A Designed Minibinder and a DUF503 Domain-Containing Protein: A Case Study

The target is a DUF503 domain-containing protein from Acidimicrobiia, and the binder is a minibinder of 70 residues. Every structure and every outcome below is a prediction model's view of the interface; none was measured in a laboratory.

Target sequence: MYASVLIVDLRLPLTDSLKAKRAAITPVLEGARRRHKVAVSEVGRQDDRRRSELAFATVASSEHQAREVLDAVERFVWSFPELEIVSSRRGWLEEEETS

Starting design: VTDETEFDAFFLLFLMVEDPDVKRRLARRLLPALEEWEREDPGEPESPEEREEFRRRVRARSKLLKAALA

Backbone model:
Amino acid sequence: MYASVLIVDLRLPLTDSLKAKRAAITPVLEGARRRHKVAVSEVGRQDDRRRSELAFATVASSEHQAREVLDAVERFVWSFPELEIVSSRRGWLEEEETS
Amino acid sequence: VTDETEFDAFFLLFLMVEDPDVKRRLARRLLPALEEWEREDPGEPESPEEREEFRRRVRARSKLLKAALA
């Protein structure tokens, strides 16, 4: 079992309220969850109407599969022209074998 | 797990996963990380209110992770 996370730091230059921000990021979070079966949430910058830090986490049977899922998620995020990806990074959780 | 943001993301994964074996495996890795951070002294001053909120959050998460390991 391999668990991995993609964390993206976004700028939303056209939003002028927290309500507009939620409307802009909701399709990203729900689309990624539905299409790629990842856990999704805003994990930082909740009080900033022009920034958002989103996390996408997955567990897979292999490291390669987990990486492919997150690669696809990152491409999906890039498909939203109203978002600017300021940076992205990945985290890794190694599983001790138990069987 | 290198920081709180990574921990939060993996904890959300832990909450979402329904398979009890996967939950247990995630908890086995997450609980030590949480306990280590609880013991570390933050470099910045914090108000008593912020410290109590942090401790409350740590206790709630620890309880859930421990239940998955039981």

In the starting model, a short loop leads into the binder's helix 1, and a second helix follows. Helix 1 lies over target strands. Its Phe10 reached the target's Ala3, Ser4, Val5, Gly91, Trp92 and Leu93, its Leu13 met Ala39, Ala57 and Thr58, and its Ala9 met Val5. At one edge, the binder's Asp3 and Glu6 formed salt bridges with the target's Arg89. Helix 2 placed Val22 against the target's Val59, Leu26 against Met1, and Arg28 and Arg29 near the acidic stretch at Glu94 and Glu95. Each variant below was built on the reference, the best design so far, which at first was this one.

The first variant carried Ala9Asp + Met16Pro + Arg28Val. It was far less likely to bind, by the model, and the reference stayed. In the reference, the binder's Ala9 touched the target's Val5, Met16 covered Val38 and Ala39, and Arg28 paired with Glu95. The variant could not be placed reliably, so its own contacts are unknown. Proline fits poorly within a helix, which may have contributed, but the three mutations were not separated.

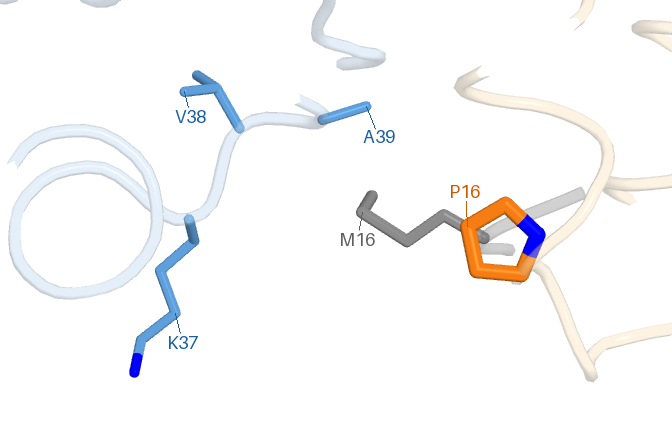
The binder's Met16Pro, old side chain gray and new one orange, laid onto the earlier pose beside the target's Lys37, Val38 and Ala39 in blue. These views use one predicted model apiece and draw its polar contacts as dashes; only those that persist from model to model count as bonds in the text.

Next came Phe10Ala + Arg29Leu, predicted to bind more weakly than the reference, which was kept. Phe10 had the broadest contact of any binder residue, while Arg29 lay on the target's Leu93 and its side chain hydrogen-bonded to the backbone of Glu94. No dependable pose emerged for the variant. Alanine offers much less surface than phenylalanine, a probable part of the loss, though leucine at 29 also gave up a charge.

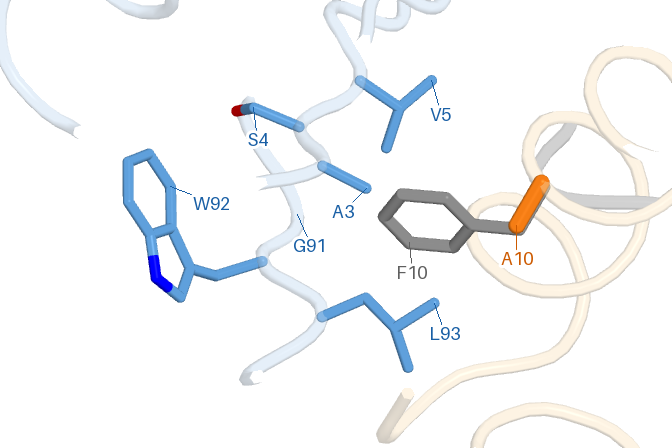
The binder's Phe10Ala, laid onto the earlier pose, with the target's Ala3, Ser4, Val5, Gly91, Trp92 and Leu93.

The variant Ala9Val + Leu13Tyr came out behind in the prediction, leaving the reference in place. Both residues sit on helix 1: Ala9 against the target's Val5, and Leu13 against Ala39, Ala57 and Thr58. The model gave no trustworthy placement for the replacements. Both are larger than the originals, and the added bulk may have been hard to fit against these small target residues.

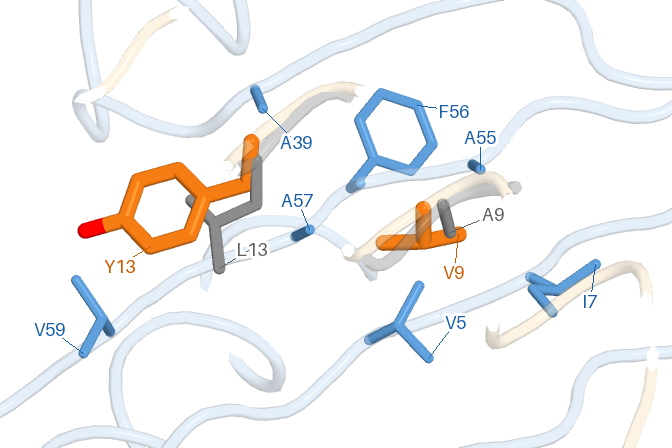
The binder's Leu13Tyr and Ala9Val, laid onto the earlier pose, with the target's Val5, Ile7, Ala39, Ala55, Phe56, Ala57 and Val59.

Glu6Pro + Arg29Gln was predicted to be harmful, and the reference did not change. Glu6 had formed a salt bridge with the target's Arg89 and rested on Gly91; Arg29 had reached Leu93 and the backbone of Glu94. How the new residues would sit remained unclear. Glutamine is polar but uncharged, so it may have suited the acidic surroundings of Glu94 less well than arginine, although the proline could equally have been at fault.

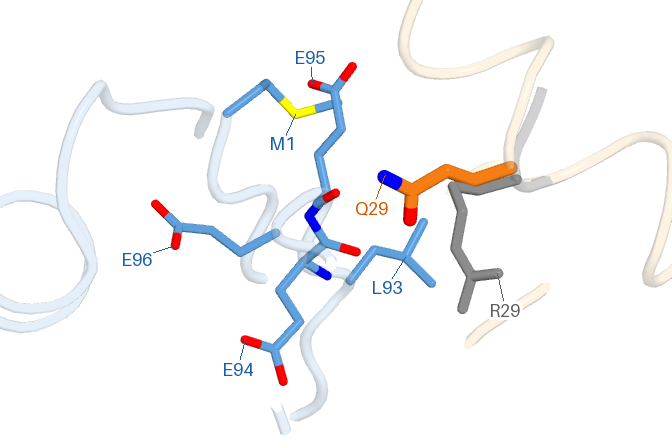
The binder's Arg29Gln with the target's Met1, Leu93, Glu94, Glu95 and Glu96.

With Phe10Tyr + Leu26Glu, the variant was less likely to bind, by the model, and was not carried forward. Tyrosine kept the aromatic ring of Phe10 but added a hydroxyl group; glutamate replaced a leucine that had met the target's Met1. The resulting interface could not be modelled with confidence. A charged side chain is a poor match for methionine, which may explain some of the drop, but the share due to each mutation is unknown.

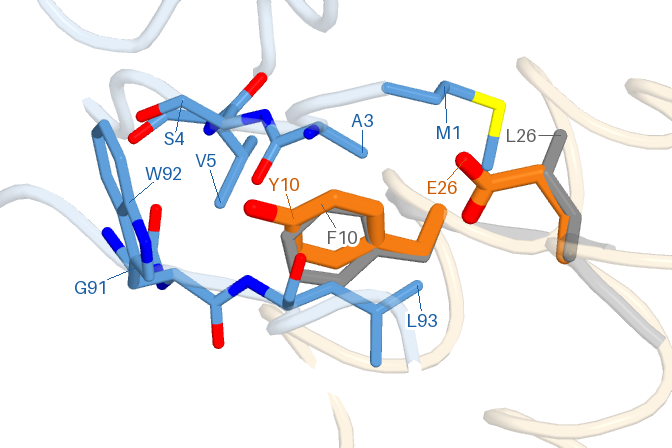
The binder's Phe10Tyr and Leu26Glu, laid onto the earlier pose, with the target's Met1, Ala3, Ser4, Val5, Gly91, Trp92 and Leu93.

Glu6Asp + Arg29Tyr was predicted to weaken binding, so the reference again stood. Aspartate preserved the negative charge that had faced the target's Arg89, on a shorter side chain. Tyrosine removed the positive charge that arginine had held beside Glu94. The model offered no firm pose to compare. The lost charge at 29 is a plausible cause, but the pair leaves it unproven.

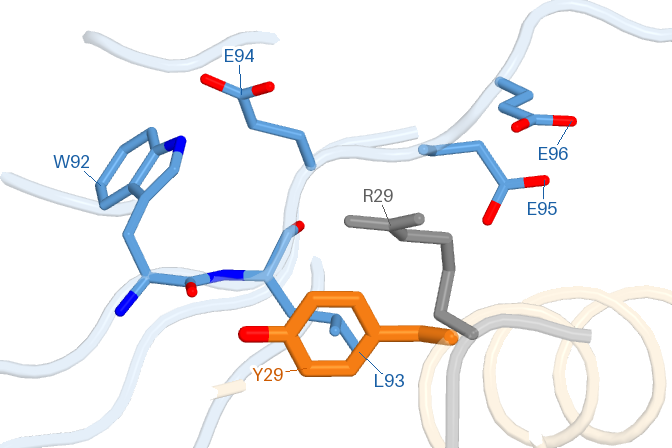
The binder's Arg29Tyr, laid onto the earlier pose, with the target's Trp92, Leu93, Glu94, Glu95 and Glu96.

The variant Asp3Asn + Val22Ile was predicted to be harmless, about level with the reference, and was not adopted. Asn3 lost the salt bridge and kept only a marginal contact with the target's Arg89. Ile22 still covered Val59, as valine had. Elsewhere the binder's Leu30 gained contact with Leu93, while Phe10 lost Gly91. The similar, greasy character of valine and isoleucine probably explains why the contact at 22 survived.

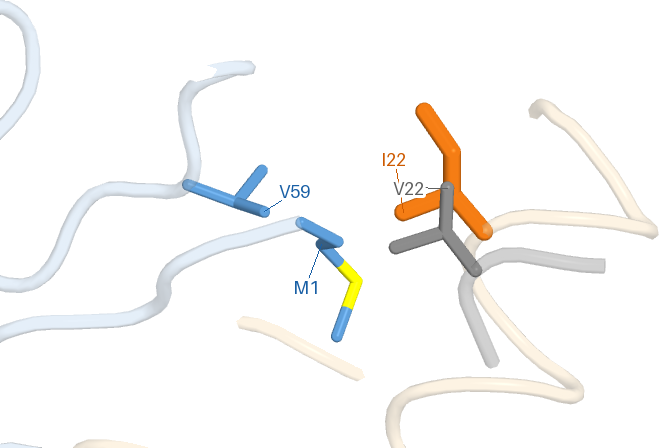
The binder's Val22Ile with the target's Met1 and Val59.

Leu13Tyr returned, now as Leu13Tyr + Leu30Tyr, and the variant came out behind in the prediction; the reference was retained. Leu13 had been in contact with the target's Ala39, Ala57 and Thr58, whereas Leu30 had only grazed Leu93. The new arrangement was too uncertain to read. Tyrosine's size and hydroxyl group may suit the surface around Leu13 poorly, though Leu30Tyr could have contributed.

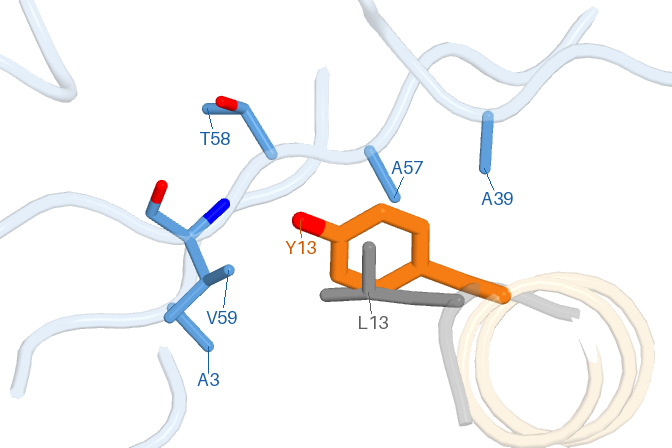
The binder's Leu13Tyr, laid onto the earlier pose, with the target's Ala3, Ala39, Ala57, Thr58 and Val59.

Phe7Leu + Ala9Gly was predicted to bind more tightly, and this variant became the new reference. Residue 7 had no steady target contact before or after. Gly9 made only marginal contact with the target's Val5, Ala55 and Ala57, in place of alanine's firmer contact with Val5. The binder's Val1 gained a backbone-to-backbone hydrogen bond with Trp92 and Glu6 gained contact with Val5, while Arg25 lost Glu95. Glycine's small size may have eased the fit, but the contacts do not settle which mutation helped.

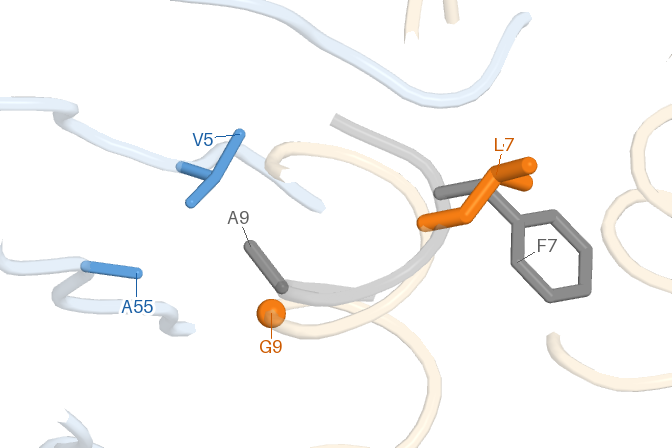
The binder's Ala9Gly and Phe7Leu with the target's Val5 and Ala55.

On that new reference, Asp3Glu + Glu6Ala + Val22Thr was predicted to be severely harmful and was dropped. Asp3 and Glu6 had both paired with the target's Arg89, Glu6 had also touched Val5, and Val22 had covered Val59. None of the replacements could be positioned reliably. Threonine is more polar than valine and may have met Val59 less favorably, but three simultaneous mutations prevent any firm assignment.

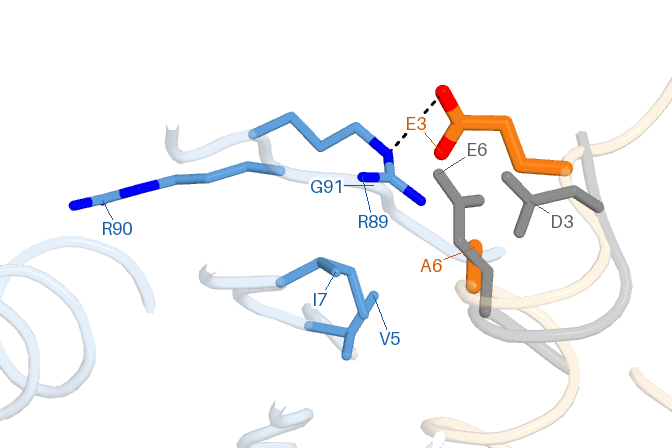
The binder's Glu6Ala and Asp3Glu with the target's Val5, Ile7, Arg89, Arg90 and Gly91.

The variant Val17Ile + Leu30Tyr was also far less likely to bind, by the model, and the reference held. Val17, in the loop after helix 1, had only skirted the target's Val59; Leu30 by now had full contact with Leu93. The modelled pose was not secure enough to show what replaced these contacts. Exchanging leucine for the bulkier, more polar tyrosine may have disturbed the meeting with Leu93, though Val17Ile cannot be cleared.

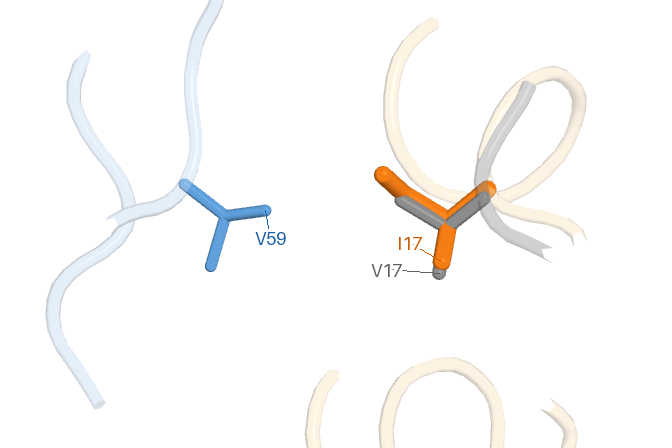
The binder's Val17Ile, laid onto the earlier pose, with the target's Val59.

Thr2Leu + Leu12Val came out ahead in the prediction and became the reference. Thr2 had only brushed the target's Arg89; Leu2 settled against Leu93. At position 12, contact moved from Ser41 to Ala39. Glu6 gained contact with Arg89, while the binder's Val1 lost both its backbone hydrogen bond with Trp92 and its contact with Leu93. Pairing leucine with leucine is favorable hydrophobic chemistry and may have helped, but Leu12Val came with it.

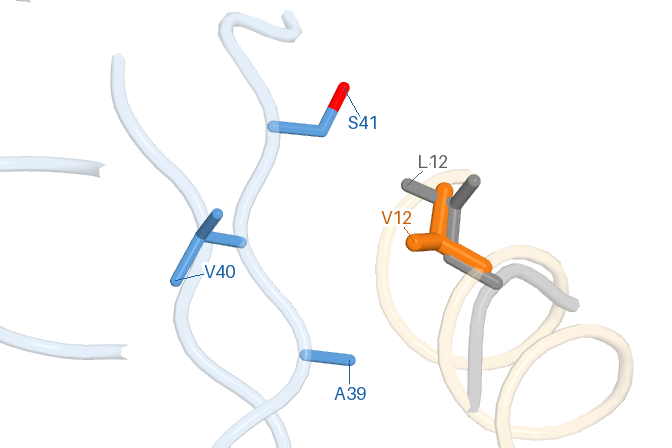
The binder's Leu12Val with the target's Ala39, Val40 and Ser41.

Leu2Val + Leu13Ile + Val22Phe was predicted to weaken binding greatly, and the reference remained. All three positions had been in hydrophobic contact: Leu2 with the target's Leu93, Leu13 with Ala39, Ala57, Thr58 and Val59, and Val22 with Val59. The model could not settle on a pose. Every replacement was itself hydrophobic, so shape or size may matter here; phenylalanine is much larger than valine, but its effect was not isolated.

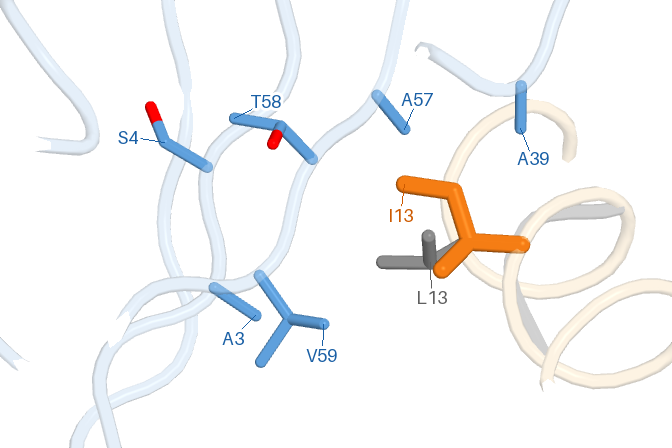
The binder's Leu13Ile, laid onto the earlier pose, with the target's Ala3, Ser4, Ala39, Ala57, Thr58 and Val59.

The variant Thr5Ala + Glu6Ala was predicted to be neutral, and the reference was kept. Thr5 had touched the target's Val43 and hydrogen-bonded to Arg89; Ala5 instead met Ile7 and Val43. Ala6 gave up the salt bridge with Arg89 and only skimmed Val5 and Ile7. On helix 2, Val22 lost Val59 and Arg25 lost a salt bridge with Glu95. The added hydrophobic contact at 5 may have offset some of the lost polar ones.

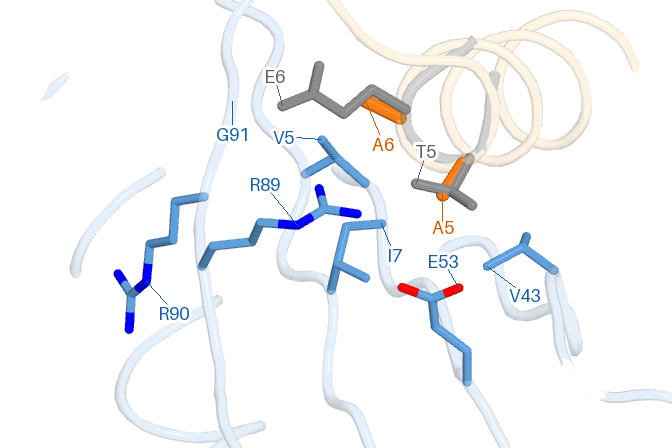
The binder's Thr5Ala and Glu6Ala with the target's Val5, Ile7, Val43, Glu53, Arg89, Arg90 and Gly91.

Gly9Lys + Met16His + Arg29Leu fell far behind in the prediction, and the reference stayed. Gly9 had lain close to the target's Val5, Val43, Ala55 and Ala57, Met16 on Val38 and Ala39, and Arg29 along Leu93 to Glu96. No replacement contact could be assigned with confidence. A long, charged lysine is ill suited to the nonpolar setting at 9, one likely contributor among three.

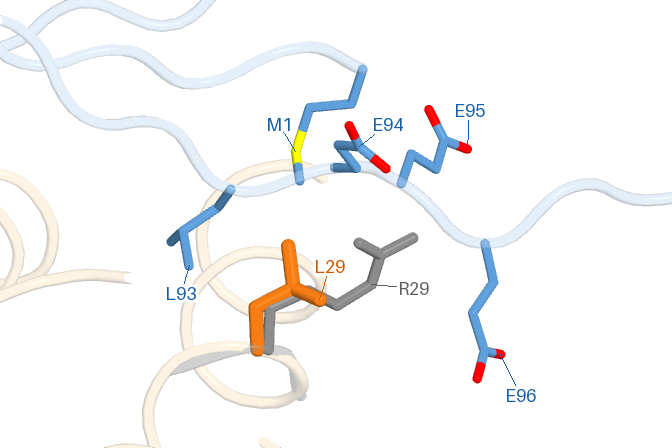
The binder's Arg29Leu, laid onto the earlier pose, with the target's Met1, Leu93, Glu94, Glu95 and Glu96.

Met16Gly + Val22Leu made little difference by the model, and the reference was not replaced. Gly16 lost the contacts that methionine had made with the target's Val38 and Ala39. Leu22 kept Val59 and added Met1. The larger hydrophobic side chain at 22 may have compensated for the loss at 16.

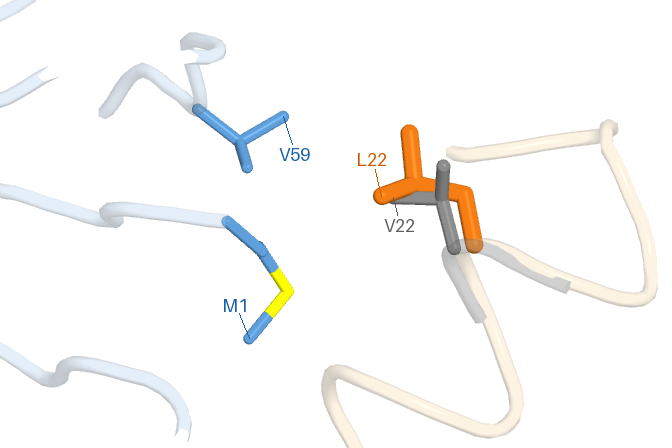
The binder's Val22Leu with the target's Met1 and Val59.

The variant Val1Ser + Thr5Ala + Leu15Gln was predicted to strengthen binding and became the reference. Residues 1 and 15 had no steady target contact before or after. Ala5 exchanged threonine's hydrogen bond to the target's Arg89 for contact with Ile7, keeping Val43. Glu6 gained Ile7 but lost its packing against Arg89. Alanine's nonpolar side chain may suit Ile7 and Val43, yet the contacts do not show how much the other two mutations contributed.

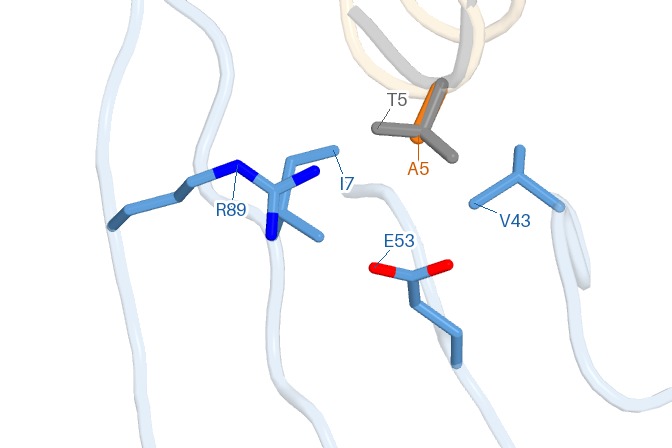
The binder's Thr5Ala with the target's Ile7, Val43, Glu53 and Arg89.

Met16Ala + Arg28Glu was predicted to be about as good as the reference, so it was not carried forward. Ala16 kept only a slight contact with the target's Ala39. Position 28 had no steady target contact with either residue, which may be why reversing its charge mattered little. The binder's Val12 shifted from Ala39 to Ser41, and Leu30 lost Leu93.

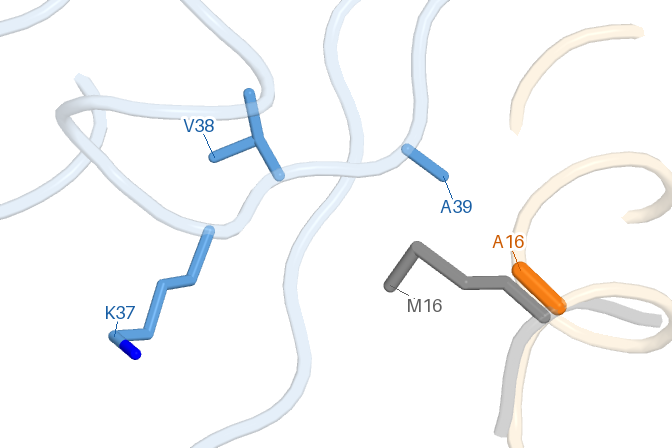
The binder's Met16Ala with the target's Lys37, Val38 and Ala39.

The overall best design was therefore the variant that introduced Val1Ser + Thr5Ala + Leu15Gln, which also carried Thr2Leu, Phe7Leu, Ala9Gly and Leu12Val. It was far more likely to bind than the starting design, by the model, with a confidently predicted interface.

Final design: SLDEAELDGFFVLFQMVEDPDVKRRLARRLLPALEEWEREDPGEPESPEEREEFRRRVRARSKLLKAALA

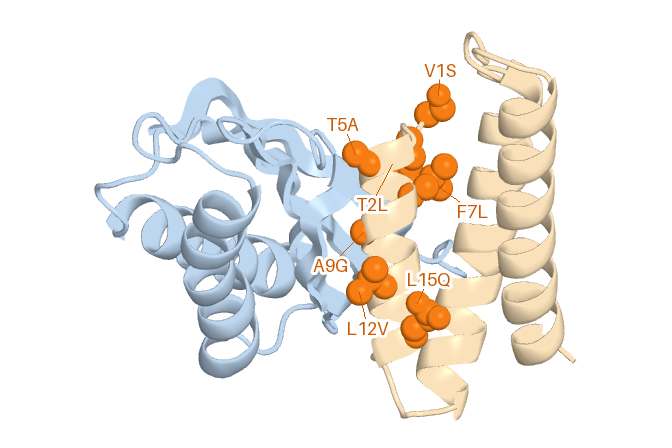
The whole final complex, target pale blue and binder pale orange, with side chains that differ from the starting design shown as orange spheres.

The predictions favor a binder whose helix 1 lays a nonpolar face over this target's strands. Phe10 is the broadest anchor, reaching from the target's Ala3 to Leu93; alanine and tyrosine there both appeared in weaker variants. Leu13 serves the patch around Ala39, Ala57 and Val59, and variants with tyrosine or isoleucine fell behind. Position 9 appears to want a very small residue: glycine came with a gain, while valine, aspartate and lysine came with losses. Alanine at 5 suits Ile7 and Val43.

On helix 2, position 22 favors a moderate aliphatic side chain against Val59. Valine, isoleucine and leucine were all compatible with good predictions, whereas threonine and phenylalanine appeared only in much weaker variants. Arg29 is best kept near Leu93 and Glu94, since leucine, glutamine and tyrosine all accompanied losses. Leucine is the safer choice at 26 and 30, where glutamate and tyrosine, respectively, coincided with weaker predictions.

At the charged edge, an acidic residue at 3 can pair with Arg89, but asparagine was tolerated in one variant. Glu6 is less clear-cut: alanine was neutral in one combination and part of a large loss in another. Position 16 tolerated glycine and alanine, but proline and histidine occurred in variants that fell sharply. The predictions thus advise against bulk or charge at 9, polar groups in the hydrophobic patch, and loss of the positive charge at 29. Because every variant combined mutations, these remain leanings rather than isolated effects.